# Mutating a nanobody against an anti-sigma factor antagonist

The binder, a nanobody, covered a mostly helical surface and a few adjoining loops on an anti-sigma factor antagonist from Phycisphaerae. Every structure and outcome here was computed, and none was measured at the bench.

Target sequence: MNDRTPLKVTTSDHDGARVLHPQGEIGYQEAPEFRTFVRAAFDAKPRAVVVDLGGVAYMGTPGVATLVEGLQISKRVGIPLVVAAMNDRVRAIFEIARLHTVFKIAASVDEAVKP

Starting nanobody: QVQLVESGGGLVQPGGSLRLSCAASGSISDFNINGWYRQAPGKQRELVAHILLLDFAIYADSVKGRFTISRDNAKNTVYLQMNSLKPEDTAVYYCNEIVFENLDDRGRPPYGEESWGQGTQVTVSS

Here is the predicted structure of the unmutated complex.
Amino acid sequence: MNDRTPLKVTTSDHDGARVLHPQGEIGYQEAPEFRTFVRAAFDAKPRAVVVDLGGVAYMGTPGVATLVEGLQISKRVGIPLVVAAMNDRVRAIFEIARLHTVFKIAASVDEAVKP
Amino acid sequence: QVQLVESGGGLVQPGGSLRLSCAASGSISDFNINGWYRQAPGKQRELVAHILLLDFAIYADSVKGRFTISRDNAKNTVYLQMNSLKPEDTAVYYCNEIVFENLDDRGRPPYGEESWGQGTQVTVSS
């Protein structure tokens, strides 16, 4: 059995924005489930989709790829995607992959949900 | 260690088309992030297009609808198709590549190396 804590994803709504709260780590094993939550968030047709990374201690390249898939959906359907509350480790991955130039990034969920 | 060679630049009339190529040599990677940038005389280098993970493409507003970035991973080549060219597209065009490994090792930061080509001139003039 895998020693890692299973991914838990909860959702909340703030003024029409749909917020995903993944908790744990998002690597190869977790990415398929996380993708399902991201797609469902966009299917709800909110004002914006916010991914709260504050509970995410680690994100491997498959997890980052899932966020890029979300950005593709965001552009296709016209619903903004905001990533929020990244720790320094996850932010470093974004910067190496140049994703900080294309994602809307907020320091907190409160900032991310503002219209 | 990756060497990038641009080609396909030249002189073209307004409304014309050019296709730039960026061939990589010596590159070994599970992931590549590629981009095209341009620099006109007296101006800062600016992004034209990025092609990211999963071939997600991002364009500068000034080129949306006219330029298309693509890549052929089997040939290690990135392309920029430029249609409806305007005099303000005149610049030296540079390709770049970030090569990094996915290290699913929680104890190690990801590693990446950025490389730039030498540039190819595009001139749009009557």

Numbering runs sequentially along each chain, without an antibody scheme. Each variant was compared with its parent, the best design up to that point.

## I33L/L54Y

Honestly, I33L/L54Y looked like a wash in the prediction, and the parent stayed. L33 touched target A97 as isoleucine had. Y54 traded contacts with target E69 and Q72 for A65, a rearrangement with no evident net benefit.

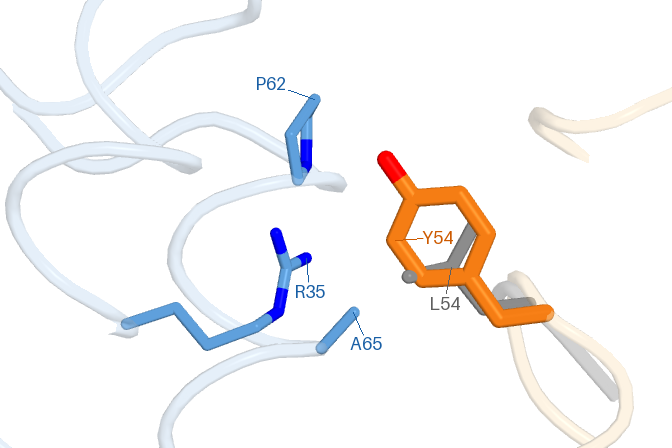
L54Y near target P62 and A65, with the old side chain gray, the new one orange and target residues blue. These views use one predicted model apiece and draw its polar contacts as dashes; the description keeps to bonds found in a majority of the models.

## I58S/N102G/P110N

Put simply, I58S/N102G/P110N was predicted to loosen binding, and it was dropped. The variant could not be placed reliably on the target. In the parent, I58 met target V102 and P110 met I93 and I96, nonpolar partners that serine and asparagine may suit poorly.

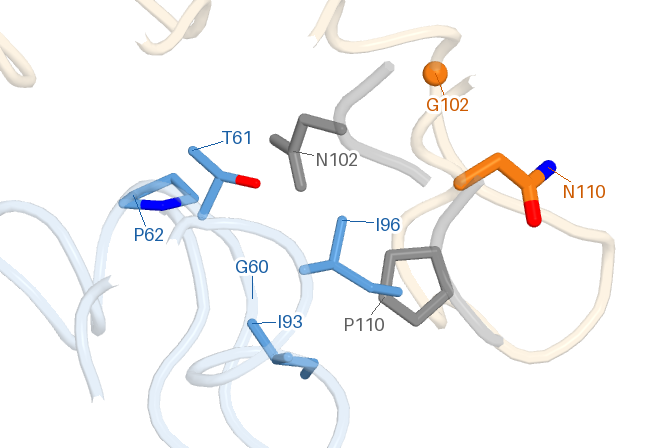
P110N and N102G overlaid on the parent's pose, near target T61, I93 and I96.

## F100I

With F100I installed, the nanobody was predicted to be a far superior binder and became the parent. In CDR3, phenylalanine had touched target I96, whereas isoleucine reached both I96 and A97. Binder L53, N102 and L103 also gained contacts, suggesting that the smaller, branched side chain let the loops seat better.

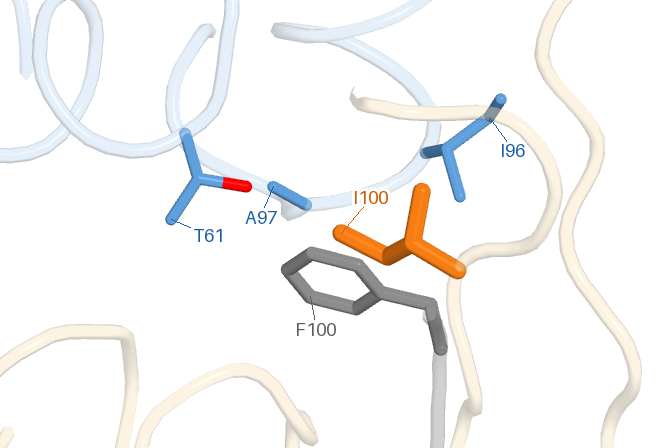
F100I beside target T61, I96 and A97.

## F56H/D105G/Y111L

Computed for F56H/D105G/Y111L: weaker binding, so the parent stood. H56 kept target L71 and Q72 and exchanged V102 for V68, while the other two positions held their contacts. Polar histidine may suit this greasy patch less well, though the contacts did not clearly explain the decline.

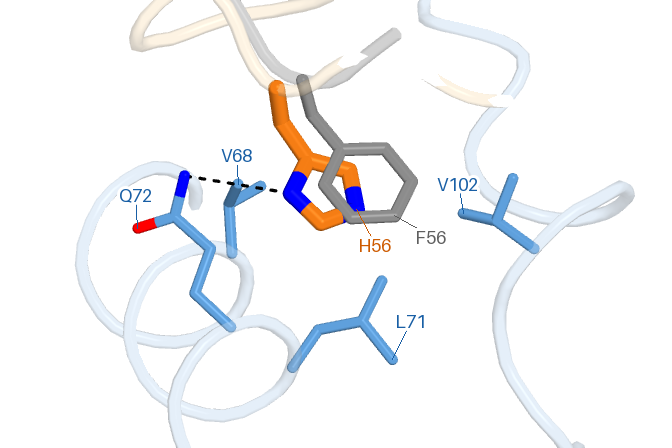
F56H among target V68, L71, Q72 and V102.

## F31R/I58L/D104T

With F31R/I58L/D104T in place, predicted binding fell, and the variant was discarded. T104 lost the aspartate's hydrogen bonds to target Y58 and T61. R31 only grazed target T61, and L58 left V102. Any of these losses could have been responsible.

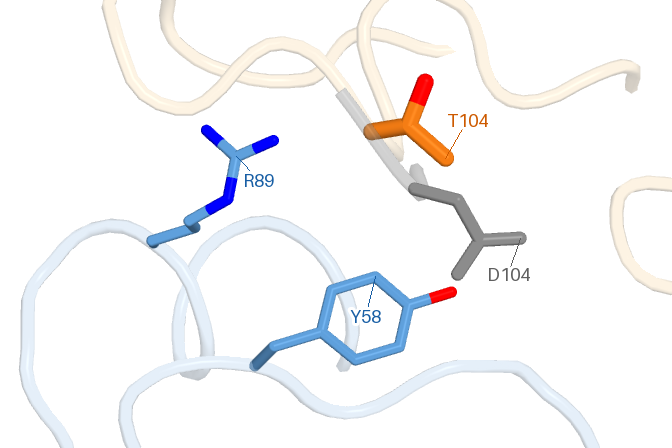
D104T near target Y58 and R89, with the parent overlaid on the new pose.

## I33W/I98L/D104F

On acquiring I33W/I98L/D104F, the binder formed a far less stable modelled complex, which was set aside. F104 lay against target G60, T61 and P62, but its ring could not replace the aspartate's hydrogen bonds. W33 still met target A97 and may have been too bulky there. L98 gained contact with target A97 and R98.

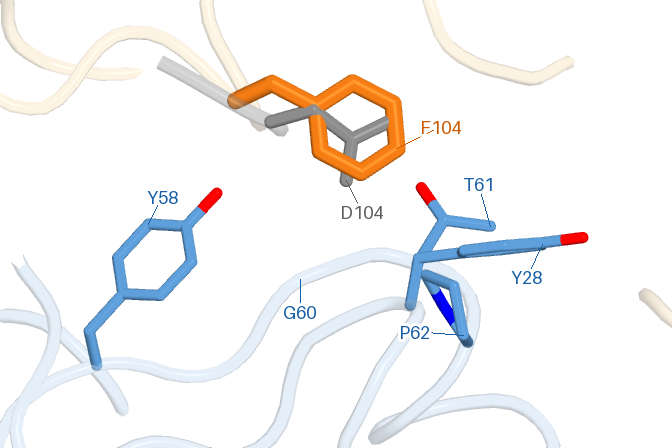
D104F beside target Y58, G60, T61 and P62.

## I33V/P109Y

The I33V/P109Y mutant looked like an improvement in the prediction and was carried forward. V33, in CDR1, kept target A97 and added R98. Y109 laid its ring against target D88 and R89, where proline had made no lasting contact. Either mutation could have supplied the gain.

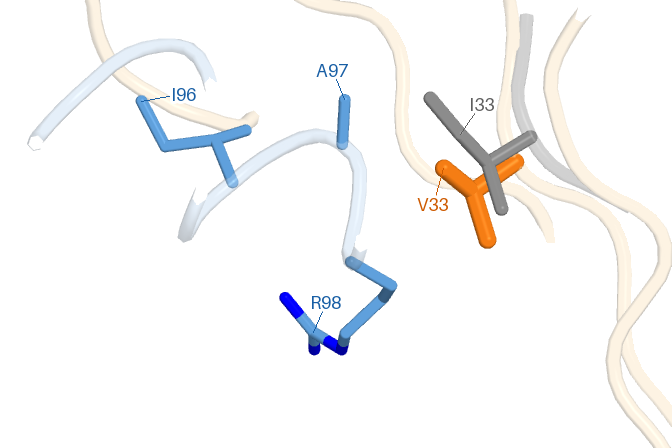
I33V next to target I96, A97 and R98.

## P110L/G112N

P110L/G112N made the nanobody stick less tightly in the model, and it was not kept. P110 had rested on target R89, I93 and I96, but neither new residue held a contact. The pose moved, and binder N102 and L103 lost their backbone bonds to target R89. Proline's rigid ring may have helped shape CDR3.

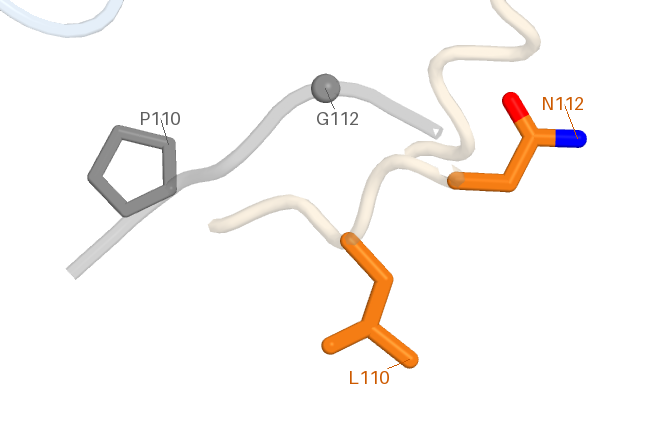
P110L and G112N, with the parent overlaid on the new pose and no target residue near enough to draw.

## F56W/D104Q

F56W/D104Q gave an equivalent predicted binder, leaving the parent unchanged. W56 kept target L71, Q72 and K75 and swapped V68 for V102, so a larger ring appeared to fit. Q104 hydrogen-bonded to target Y58 but lost T61, suggesting that the T61 bonds were not indispensable.

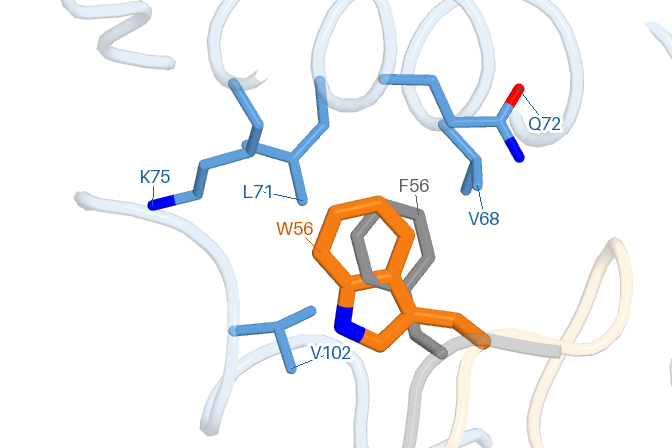
F56W among target V68, L71, Q72, K75 and V102.

## V33A/D104G

Computed for V33A/D104G: weaker binding, and the variant was dropped. A33 lost target R98 and only brushed A97, while G104 lost the bonds to target Y58 and T61. Both side chains were probably too small to do their predecessors' work, though their effects were not separated.

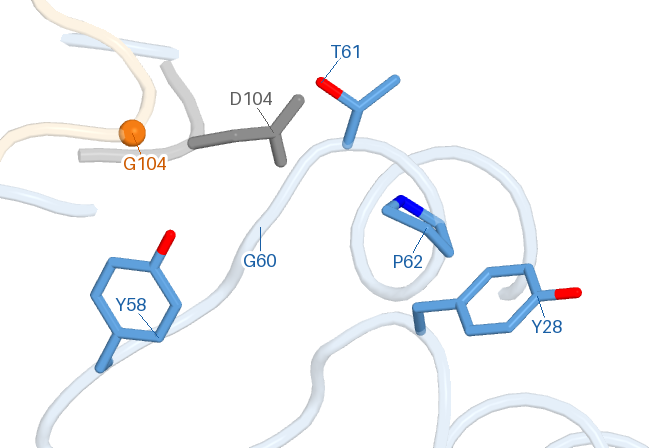
D104G near target Y58, G60 and T61.

## F56Y/Y109N/G112E

With F56Y/Y109N/G112E in place, predicted binding stayed level, and the parent was retained. Y56 made the same contacts as tryptophan had. N109 let go of target D88 and R89, while E112 met I96 and formed a salt bridge with R98. Loss and gain may have cancelled, or neither mattered much.

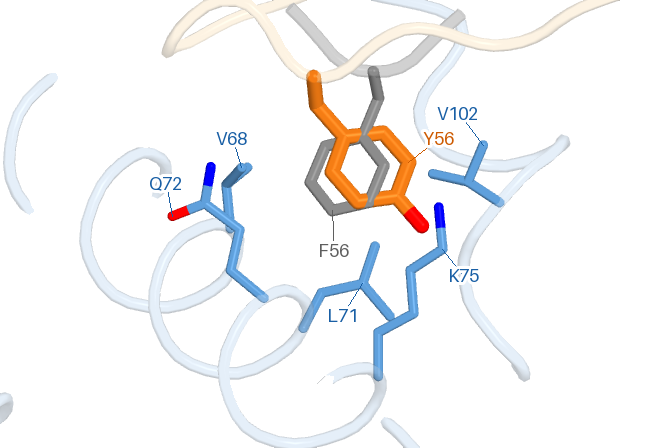
F56Y among target L71, Q72, K75 and V102.

## D104E

With D104E, the complex was expected to be as stable as before, so the aspartate stayed. Glutamate preserved the hydrogen bonds to target Y58 and T61. The site evidently had room for the same carboxylate on a longer side chain.

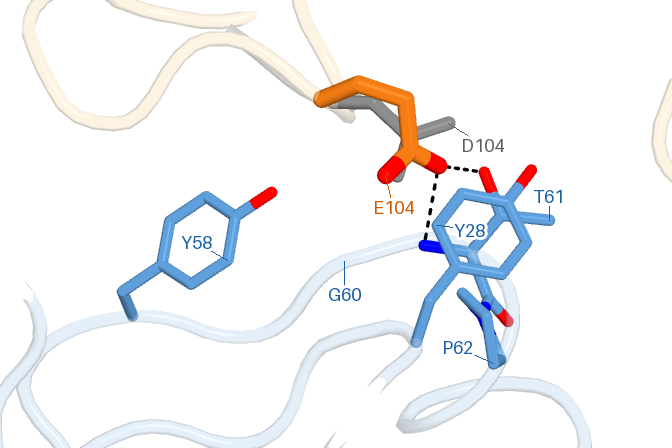
D104E beside target Y58, G60 and T61.

## H50T/L52F/L54A

The CDR2 mutant H50T/L52F/L54A looked like a step backward in the prediction and was rejected. T50 nearly lost target R98, and A54 no longer reached V68, E69 or Q72. The pose shifted, with F52 leaving target R98 and V102 for T61, V64 and A97. The new packing apparently did not repay the old.

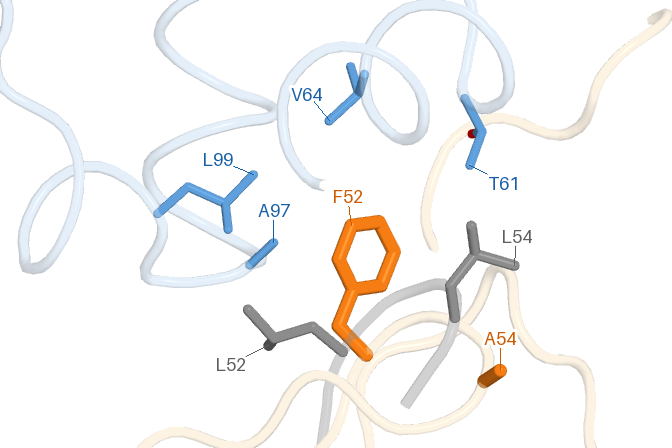
L52F and L54A near target T61, V64 and A97, with the parent overlaid on the new pose.

## L52E

Put simply, L52E was predicted to weaken binding greatly, and leucine was kept. Leucine had lain against target R98 and V102, whereas glutamate touched L99 and made no salt bridge with the arginine. Binder L53 and L54 both lost target V68. A charge in this nonpolar packing probably disturbed CDR2.

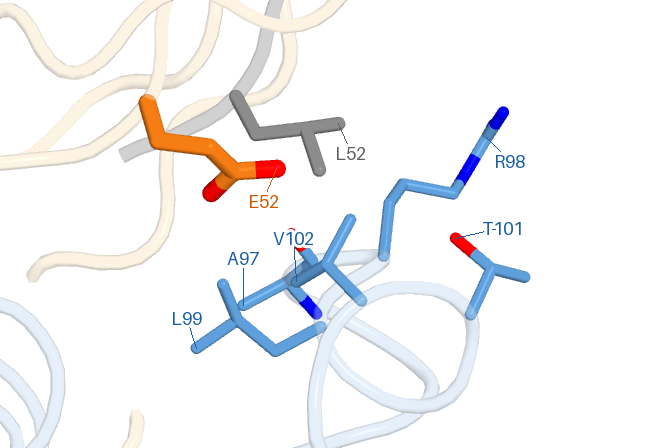
L52E near target R98, L99 and V102.

## I98F/I100P/R106K

With I98F/I100P/R106K installed, the predicted binder was far inferior and was discarded. No dependable pose emerged, so the cause remained uncertain. Proline replaced the isoleucine that had met target I96 and A97, and it may also have distorted the CDR3 backbone.

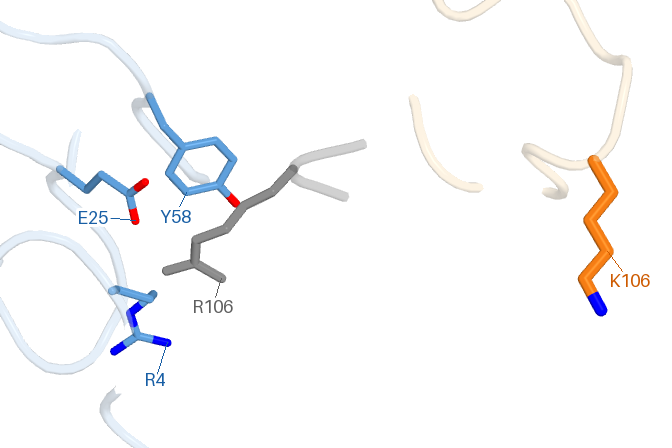
R106K overlaid on the parent's pose, near target R4, E25 and Y58.

## I100F

Computed for the reversion I100F: weaker binding, so isoleucine stayed. Phenylalanine still touched target I96 and A97, but binder P110 lost target I96 and Y109 lost D88. As in the forward swap, the side chain seemed to influence how the rest of CDR3 sat.

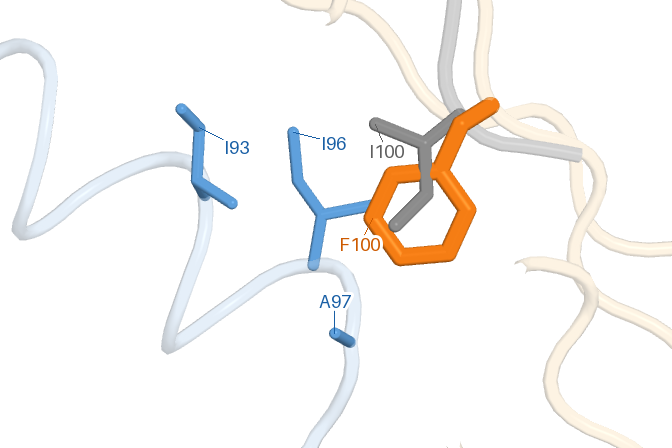
I100F beside target I93, I96 and A97.

## L53I/L103A/G107N

With L53I/L103A/G107N in place, predicted binding rose, and the variant became the parent. I53 kept target V68 and exchanged V64 for A65. A103 only skimmed the target, giving up leucine's packing with T61 and I93 and its backbone bond to R89. N107 made no lasting contact. These contacts did not explain the gain.

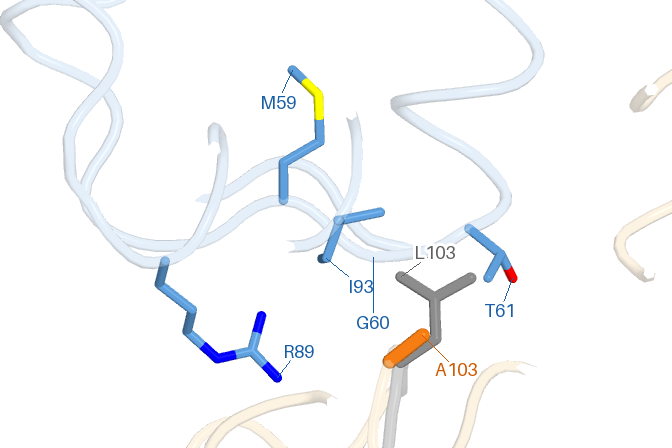
L103A near target M59, T61, R89 and I93.

## I58V/D105S/R106P

After I58V/D105S/R106P, the modelled complex was about as stable as before, and the parent stood. V58 loosened from target V102, while S105 kept the backbone bond to R89. P106 lost the salt bridge to target E25 but also removed a positive charge near R4, which may have compensated.

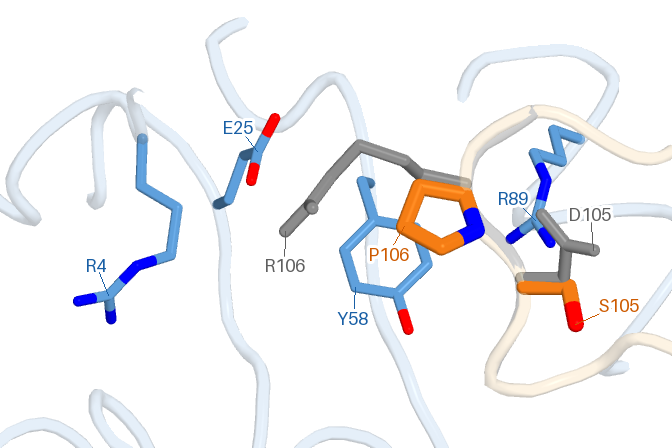
R106P and D105S near target R4, E25, Y58 and R89.

## The resulting design

The best design carried I33V/L53I/F100I/L103A/G107N/P109Y. It was predicted to bind far better than the start, with moderate confidence in the modelled interface.

Final nanobody: QVQLVESGGGLVQPGGSLRLSCAASGSISDFNVNGWYRQAPGKQRELVAHILILDFAIYADSVKGRFTISRDNAKNTVYLQMNSLKPEDTAVYYCNEIVIENADDRNRYPYGEESWGQGTQVTVSS

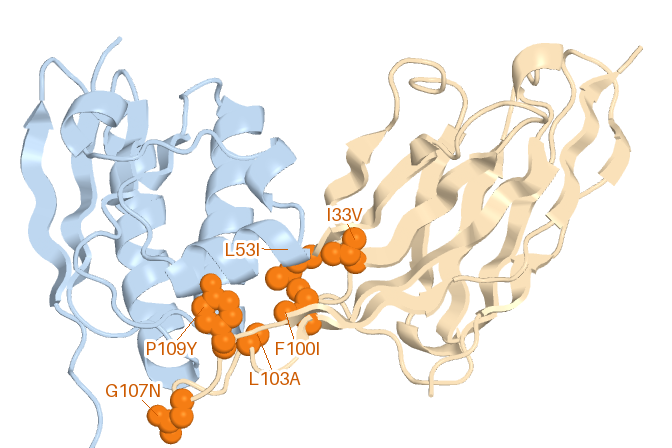
The final complex, with the target pale blue, the binder pale orange and the mutated side chains as orange spheres.

## What the target favored

The predictions favored nonpolar side chains of moderate size against the target's helices. The clearest evidence came from single mutations: isoleucine beat phenylalanine at binder 100, against target I96 and A97, and leucine far outdid glutamate at binder 52, beside target R98 and V102.

Combined mutations gave softer support for binder V33 at target A97, aliphatic residues at binder 53 and 54 over target V68, and P110 at target R89 and I93. Binder 56 accepted phenylalanine, tyrosine or tryptophan against target L71 and K75. At binder 104, facing target Y58 and T61, aspartate, glutamate and glutamine were all tolerated. The CDR3 backbone also hydrogen-bonded to target R89, while extra salt bridges to R98 never accompanied a predicted gain.

The predictions argued most directly against a negative charge at binder 52 and phenylalanine at 100. Less certainly, they disfavored tryptophan or alanine at 33, histidine at 56, proline at 100, threonine, phenylalanine or glycine at 104, and loss of the proline at 110.